What strengthens a nanobody on the helix and loop face of Elusimicrobiota TsaE

The surface covered by this binder is a patch where a leucine-rich helix meets several loops, with aromatic, basic and acidic residues around its edges. The target is the tRNA threonylcarbamoyladenosine biosynthesis protein TsaE from an Elusimicrobiota bacterium, and the binder is a nanobody of 116 residues. Every structure and every binding outcome described here was computed, and none was measured.

Target sequence: MNTFKTSSPDETIDVAKDFAKKLCAGDFILLNGDIGCGKTTFLRGILEYLGSKKRVISSSFVLMRIYETKSFNIVHLDLYRTSGEFNYLELLEYADDRTVVAIEWPYDVSKYIRFKPYVIDIKLLKNDERRIVIKKYG

Starting nanobody sequence: EVQLVESGGGLVQAGGSLRLFCAASGFSVSSYDMAWLRQAPGKRREWVALIADDGTLFYADSVKDRFTISRDNAKNTVSLQMNSLKPEDTAIYFCARVRRQRPDLWGQGTQVTVSS

Here is the predicted structure of the unmutated complex.
């Protein structure tokens, strides 16, 4: 149930808002897709549904943003610039039972997140269309 | 019946070395990610090192190149070799079994104190 076609950022946001209803604390979201395909737009939809407030907790970690919501915290990692060299133990510092961790460009980190992640594949099609595939493993 | 027991802690001078041991019972250490965490007075428990079930090793940046995690499947133990110890390494060290990216089992810990 799990494949969607969108024709605008607003439609992508709507798909993401419906997806966000399923999130529980402790979940992992692995966001895949090329630059410009809509990963950040999808994450924005999640944050809009949850009513997030942006909060910067660590200035030494510029690729990470932490958002508070009523339900749980969301930790957003964008690992694009790491080229797969992100320290997995740093990820685990933020992976607790009150937090959802969303990872753009997961690289090899996805290998170690084996239990029940959501995997979201976004592909840019023609005419500003996207195909969004949402799977939950495990 | 399922438990982890840490040992090998003690007092050591800065620059010294210490080896911690973790004995597991009730499960096989080769079947899980296994880790060492530590907690210094007044601080949160932090990850130190992890050995994944496939043998891949991960270290906190603060201990990289000084500490080595290893696993002995025959003895069902996990070890942490700590070299070039610093006063900031002073903490209670906990061995942990890791499931779902979180510790689901750990023991009472072993104290490591590094004096200057």
């Amino acid at each position: 149930m799990n494949t969607f076609k969108t024709s605008s950022p607003d439609e992508t946001i709507d798909v993401a808002k419906d997806f966000a209803k399923k999130l529980c604390a402790g979940d992992f979201i692995l966001l895949n897709g090329d630059i410009g395909c809509g990963k950040t737009t999808f994450l924005r939809g999640i944050l809009e549904y949850l009513g997030s407030k942006k909060r910067v907790i660590s200035s030494s970690f510029v690729l990470m943003r932490i958002y508070e919501t009523k339900s749980f915290n969301i930790v957003h990692l964008d690992l694009y610039r790491t080229s797969g060299e992100f320290n997995y133990l740093e990820l685990l510092e933020y992976a607790d039972d009150r937090t959802v961790v969303a990872i753009e460009w997961p690289y090899d980190v996805s290998k170690y997140i084996r239990f029940k992640p959501y995997v979201i594949d976004i592909k840019l099609l023609k005419n500003d269309e996207r195909r969004i595939v949402i799977k939950k493993y495990g | 019946e399922v438990q982890l027991v840490e040992s090998g802690g003690g007092l050591v001078q800065a620059g010294g070395s210490l080896r911690l041991f973790c004995a597991a019972s009730g499960f096989s250490v080769s079947s899980y990610d296994m880790a060492w965490l530590r907690q210094a007075p007044g601080k949160r428990r932090e990850w130190v090192a992890l050995i994944a079930d496939d043998g891949t090793l991960f270290y906190a940046d603060s201990v990289k190149d000084r500490f080595t995690i290893s696993r002995d499947n025959a003895k069902n133990t996990v070890s942490l070799q700590m070299n070039s110890l610093k006063p900031e390494d002073t903490a209670i060290y906990f061995c942990a079994r890791v499931r779902r990216q979180r510790p689901d089992l750990w023991g009472q810990g072993t104290q490591v104190t590094v004096s200057s």

Numbering runs sequentially along each chain, so the nanobody numbers follow no antibody scheme. On the target, the helix supplies Y88, L89, E90, L91, L92, E93 and Y94. Around it lie G26 and F28, the acidic loop D96 and D97, and the stretch from K111 to F115. In the starting model, the binder's D33 (CDR1) and D53 (CDR2) both formed salt bridges with the target's R114. W47 (framework) and F58 (CDR2) covered parts of the helix, while R100, Q101 and R102 (CDR3) reached the loops.

Trial 1 tested R102L in CDR3. The predicted binding call for R102L against the target was a gain, so the substitution was kept and its product became the parent sequence. R102 had hydrogen-bonded to the backbone of the target's D96 and lain against D96 and D97. L102 instead touched G26, F28, A95 and D96. The whole pose shifted: the binder's L37 now met L92 and R44 hydrogen-bonded to Y94, while L50, T56 and F58 each gave up a contact. A plausible reason is that leucine suits the nonpolar F28 and A95, although the shift in pose may have mattered as much.

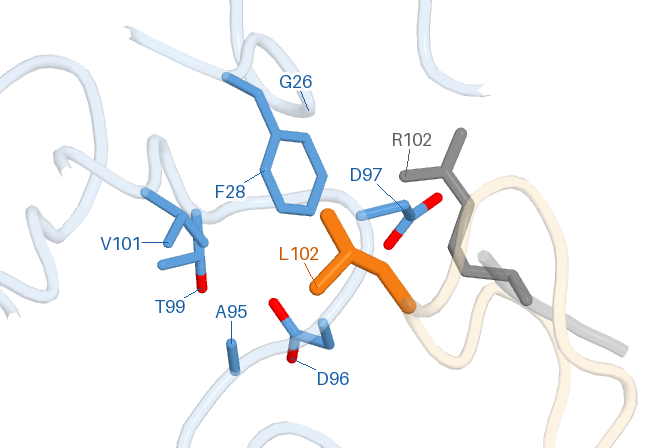
Close-up of R102L with the target's G26, F28, A95, D96 and D97; the old side chain is gray, the new one orange and the target's residues blue. Throughout, dashed lines are the polar contacts of just the one model drawn; the description keeps to bonds found in a majority of the models.

Trial 2 combined L50F in CDR2 with L102I in CDR3. For L50F with L102I, predicted binding to the target was lower, and the parent sequence stayed as it was. L50 had only grazed the target's L89 and L92, and F50 made fuller contact with both. I102 kept F28, A95 and D96 but lost G26, and the neighboring P103 let go of D96. R100 also picked up a salt bridge with the target's D27. The loss may reflect the poorer fit of a branched side chain at position 102, but the two substitutions were not separated.

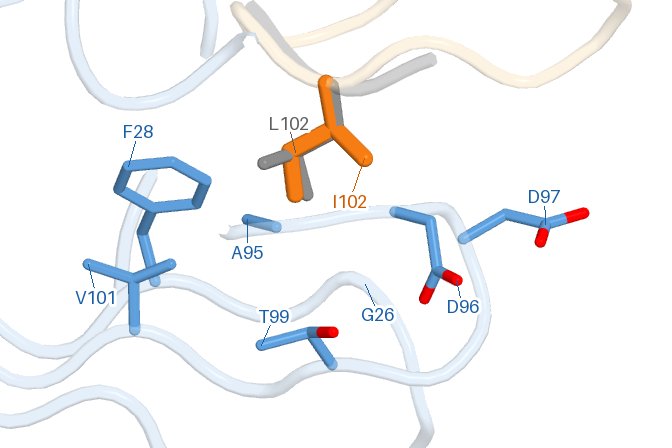
Close-up of L102I with the target's G26, F28, A95, D96 and D97.

Trial 3 tested R100W in CDR3. Applied to this binder, R100W was predicted to be strongly detrimental to binding the target, and it was not carried forward. R100 had rested against the target's F115. W100 kept that neighbor and added R114 and K116, so on paper it touched more of the target than before. The contacts don't explain the size of this loss.

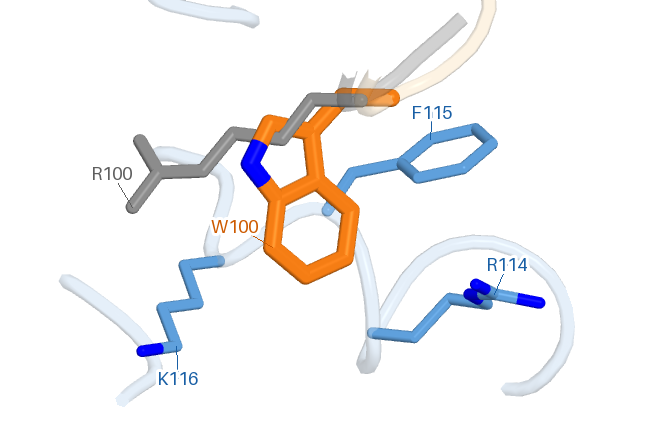
Close-up of R100W with the target's R114, F115 and K116.

Trial 4 tested R100T at the same position. R100T, applied to this binder, yielded a predicted looser binder of the target, a plain loss rather than a large one, and the parent sequence was retained. The shorter T100 made only marginal contact with R114 and F115, where R100 had sat firmly against F115. L102 also lost its contact with G26. The weaker hold on F115 may have contributed, though the tryptophan result shows that touching F115 is not enough by itself.

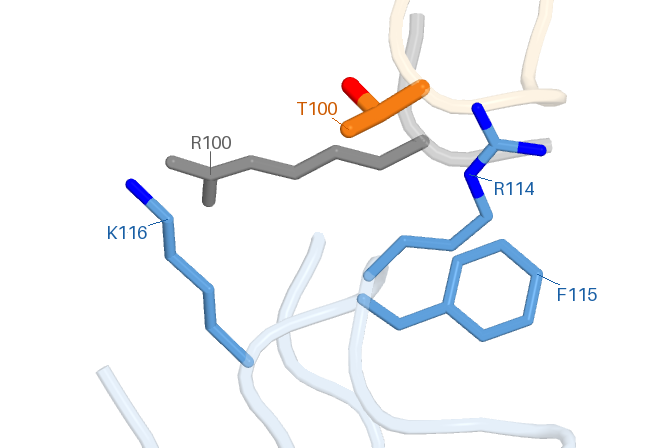
Close-up of R100T with the target's R114, F115 and K116.

Trial 5 paired R100K with D104K, both in CDR3. Looking at R100K with D104K, the predicted binding verdict was heavily unfavorable, and neither substitution was kept. K100 had no lasting contact with the target, and K104 only brushed D97, which D104 had covered more fully. The pose moved as well. The binder's D54 gained a salt bridge with R114, but L37 lost L92 and R44 lost Y94. The loss of those framework contacts is one likely contributor; the share of each lysine can't be told from this pair.

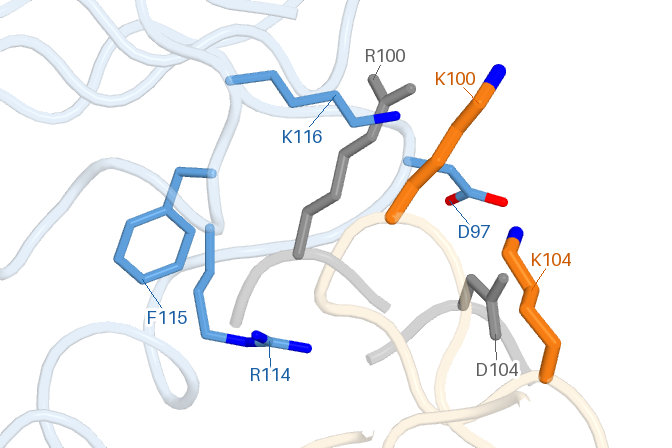
Close-up of R100K and D104K with the target's D97, R114, F115 and K116.

Trial 6 tested R100G, again in CDR3. The predicted binding call for R100G against the target was a large loss, and the parent sequence remained R102L alone. Glycine has no side chain to offer, and G100 was left with faint contact to R114 and F115 in place of the firmer contact R100 had made with F115. The missing side chain probably accounts for some of the drop, at least in this version of the binder.

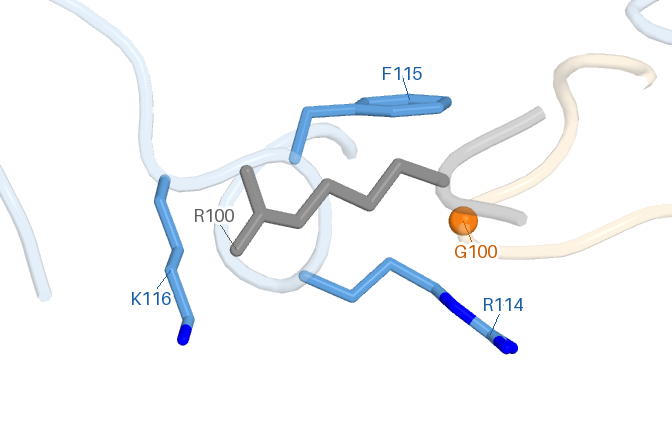
Close-up of R100G with the target's R114, F115 and K116.

Trial 7 combined D53Y in CDR2 with Q101L in CDR3. For D53Y with Q101L, predicted binding to the target was higher, and both substitutions were carried into a new parent sequence. D53 gave up its salt bridge with R114, and Y53 made only light contact with that residue. Q101 had touched F115, while L101 reached both F28 and F115. W47 also gained contact with E90, and P103 lost D96. Leucine's nonpolar side chain suits two phenylalanines better than glutamine's polar one, which may have helped, but the pair was tested only together.

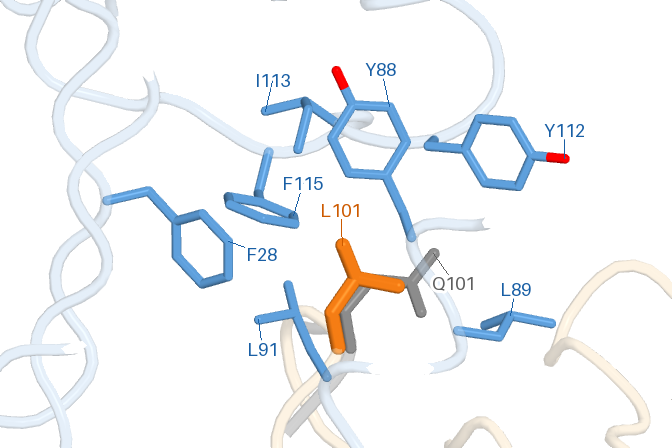
Close-up of Q101L with the target's F28, Y88, L89, L91, Y112, I113 and F115.

Trial 8 combined L101N with L102R, side by side in CDR3. Applied to this binder, L101N with L102R was predicted to be strongly detrimental to binding the target, and the parent sequence was unchanged. N101 formed hydrogen bonds to Y88 and to the backbone of Y112 and R114, and R102 returned to the backbone of D96. D33 also regained its salt bridge with R114. Against that, the pose shifted, and L37 and R45 lost L92 while R44 lost Y94. The new polar contacts apparently did not make up for the nonpolar ones given up, though the pair doesn't show which substitution did the harm.

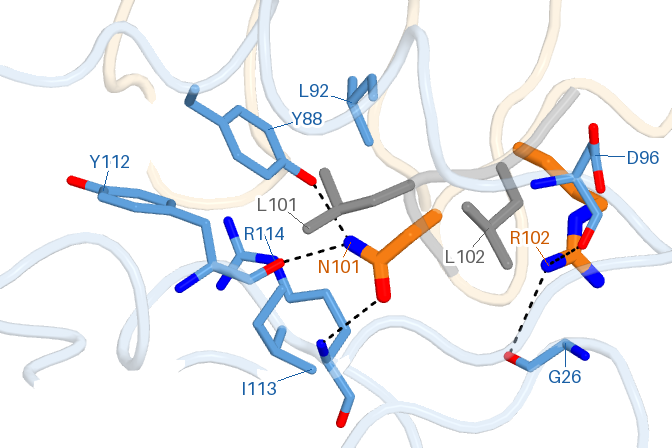
Close-up of L101N and L102R with the target's G26, Y88, L92, D96, Y112, I113 and R114.

Trial 9 combined L101G with P103E in CDR3. L101G with P103E, applied to this binder, yielded a much looser binder of the target by prediction, and neither was kept. G101 had no steady contact where L101 had met F28 and F115. E103 lost both the contact with L92 and the backbone-to-backbone hydrogen bond with D97 that P103 had made. The pose shifted, and a D33 salt bridge with R114 appeared. Glutamate's negative charge is a poor match for the acidic D96 and D97 nearby, which may be part of the cause alongside the lost leucine.

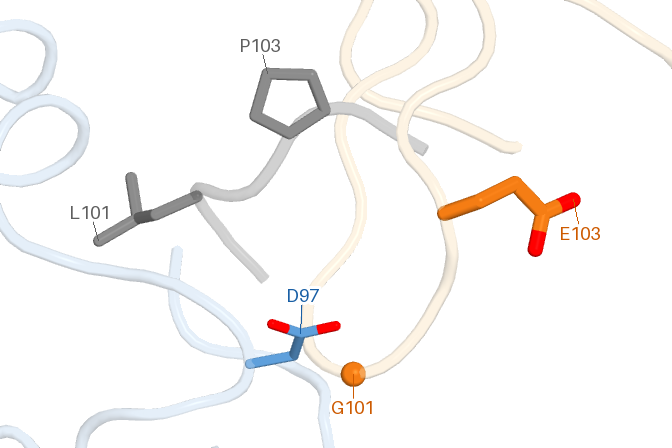
Close-up of L101G and P103E with the target's D97, the old binder laid onto the new pose.

Trial 10 combined L101I with L102Y in CDR3. Looking at L101I with L102Y, the predicted binding verdict was strongly unfavorable, and the parent sequence stayed in place. I101 kept F28 but exchanged F115 for L91. Y102 held G26, A95, D96 and D97 but lost F28. P103 lost its backbone hydrogen bond with D97, even as D33 gained a salt bridge with R114 and Y53 settled more firmly on that residue. These changes are modest beside so large a loss, so the contacts explain it only in part.

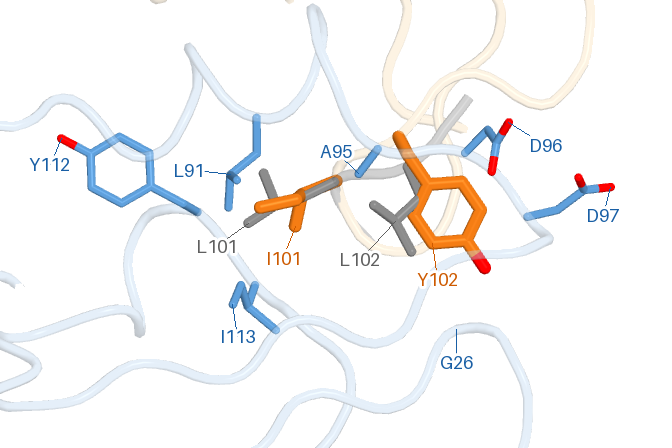
Close-up of L102Y and L101I with the target's G26, L91, A95, D96, D97, Y112 and I113.

Trial 11 combined L50K in CDR2 with L101W in CDR3. The predicted binding call for L50K with L101W against the target was a large loss, and neither was carried forward. K50 lay against L89, and W101 touched F28, L91 and F115, one residue more than L101 had. The only listed contact to disappear was W47 with E90. A charged lysine beside the helix leucines is a doubtful match, but contacts alone don't account for the result.

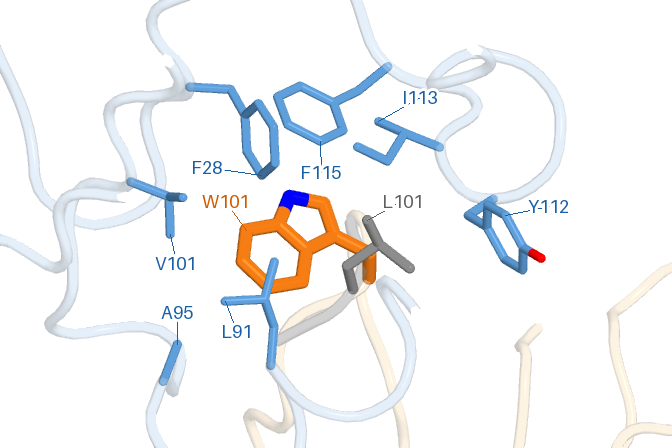
Close-up of L101W with the target's F28, L91, A95, V101, Y112, I113 and F115.

Trial 12 tested L102R alone, restoring the original CDR3 residue in the improved background. For L102R, predicted binding to the target was steady, about level with the parent sequence, which was kept. R102 did not simply return to its first role. It touched G26, F28, A95, D96 and V101, and hydrogen-bonded to the backbone of G26 and T99. Covering the same patch while adding polar contacts may explain why arginine held its own here.

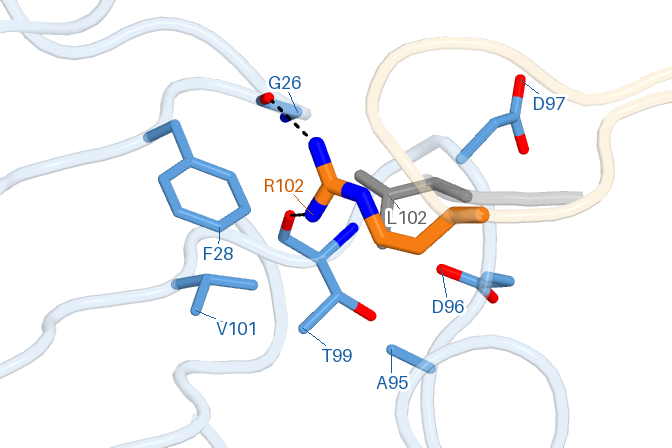
Close-up of L102R with the target's G26, F28, A95, D96, D97, T99 and V101.

Trial 13 combined A52M in CDR2 with R100G in CDR3. Applied to this binder, A52M with R100G was predicted to be beneficial for binding the target, and both substitutions entered the new parent sequence. A52 had no steady contact, whereas M52 covered Y112. G100 was left with only slight contacts, but L101 moved from F28 and F115 to Y88 and L89, and Y53 now rested against R114. The larger nonpolar side chain at position 52 is a reasonable source of the gain. R100G had been costly by itself in an earlier background, and this pair doesn't show what it contributed here.

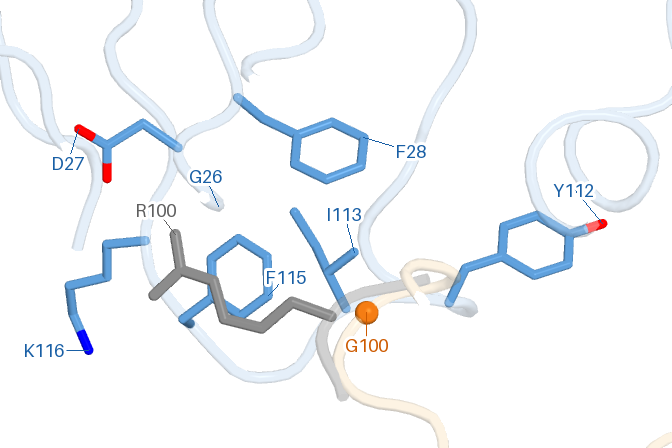
Close-up of R100G with the target's G26, D27, F28, Y112, I113, F115 and K116.

Trial 14 combined V98D with L102I in CDR3. V98D with L102I, applied to this binder, yielded a much looser binder of the target by prediction, and the parent sequence held. V98 had sat against L92, and L102 against G26, F28, A95 and D96. The variant could not be placed on the target with confidence, so its new contacts can't be read. A negative charge beside L92 is a likely problem, though L102I came with it.

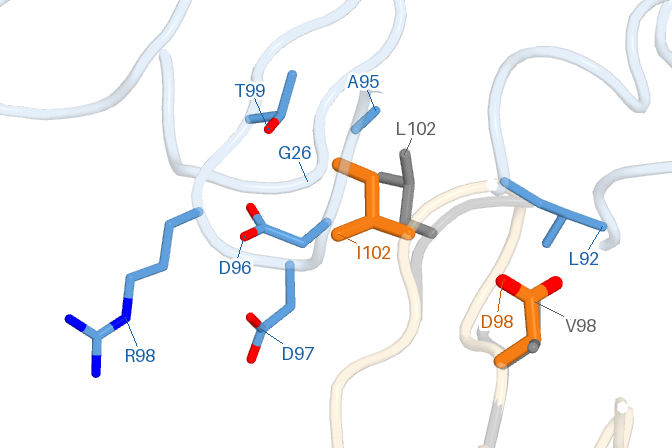
Close-up of L102I and V98D with the target's G26, L92, A95, D96, D97, R98 and T99, the variant laid onto the earlier design's pose.

Trial 15 combined Y53D in CDR2 with L102R in CDR3. Looking at Y53D with L102R, the predicted binding verdict was unfavorable, and neither was kept. D53 regained its salt bridge with R114 in place of tyrosine's contact with the same residue. R102 covered the same patch as L102 and hydrogen-bonded to the backbone of G26 and T99. R44 lost its hydrogen bond to Y94. Since L102R had been neutral alone in an earlier background, suspicion falls on Y53D, but that is an inference.

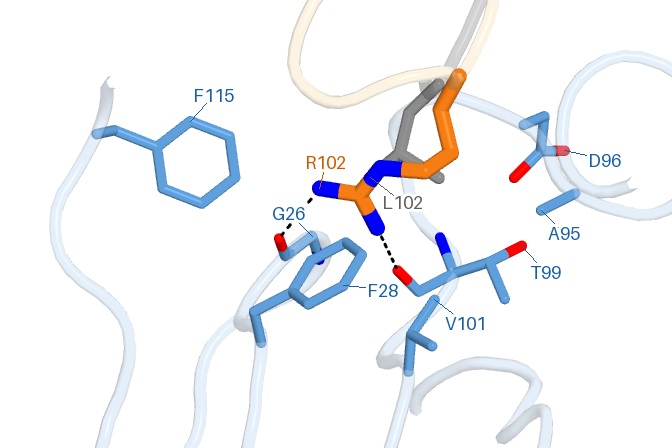
Close-up of L102R with the target's G26, F28, A95, D96, T99, V101 and F115.

The best design overall was the one from trial 13, carrying A52M, D53Y, R100G, Q101L and R102L. It was predicted to bind far better than the starting nanobody.

Final nanobody sequence: EVQLVESGGGLVQAGGSLRLFCAASGFSVSSYDMAWLRQAPGKRREWVALIMYDGTLFYADSVKDRFTISRDNAKNTVSLQMNSLKPEDTAIYFCARVRGLLPDLWGQGTQVTVSS

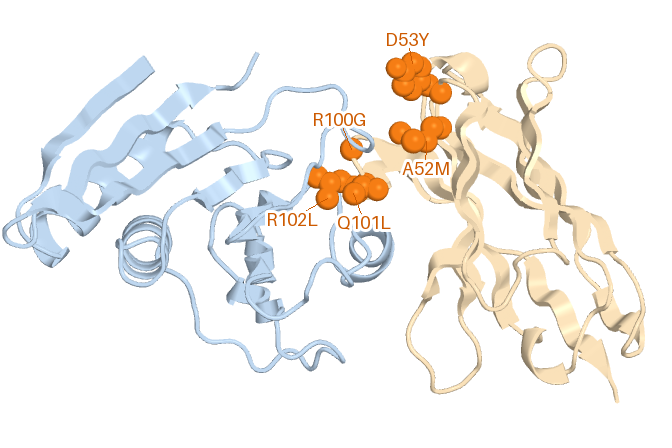
The whole final complex, with the target pale blue, the binder pale orange and the side chains that differ from the start shown as orange spheres.

Taken together, the predictions favor a binder that meets this target with a mostly nonpolar CDR3. Position 101 appears to want leucine, which in the final model touched Y88, L89, L91 and Y112. Asparagine, glycine, isoleucine and tryptophan all fell far behind there, though each was tested alongside another substitution. Position 102 needs a side chain that covers G26, F28, A95 and D96. Leucine did this well and arginine matched it once, while isoleucine and tyrosine appeared only in losing pairs. V98 against L92 and P103 beside L92 and D97 look worth keeping, and acidic replacements at either are best avoided.

In CDR2, the predictions favor methionine at position 52, over Y112, and tyrosine rather than aspartate at position 53, near R114, although neither was isolated. Position 100 depends on its surroundings: replacing arginine there was costly at first, yet glycine was accepted together with A52M. The framework residues L37, R44 and W47 support the helix side through L92, Y94 and their neighbors, and several losing variants had given up some of those contacts. Finally, a new salt bridge to R114 is a poor guide by itself, since it appeared in several variants that were predicted to bind worse.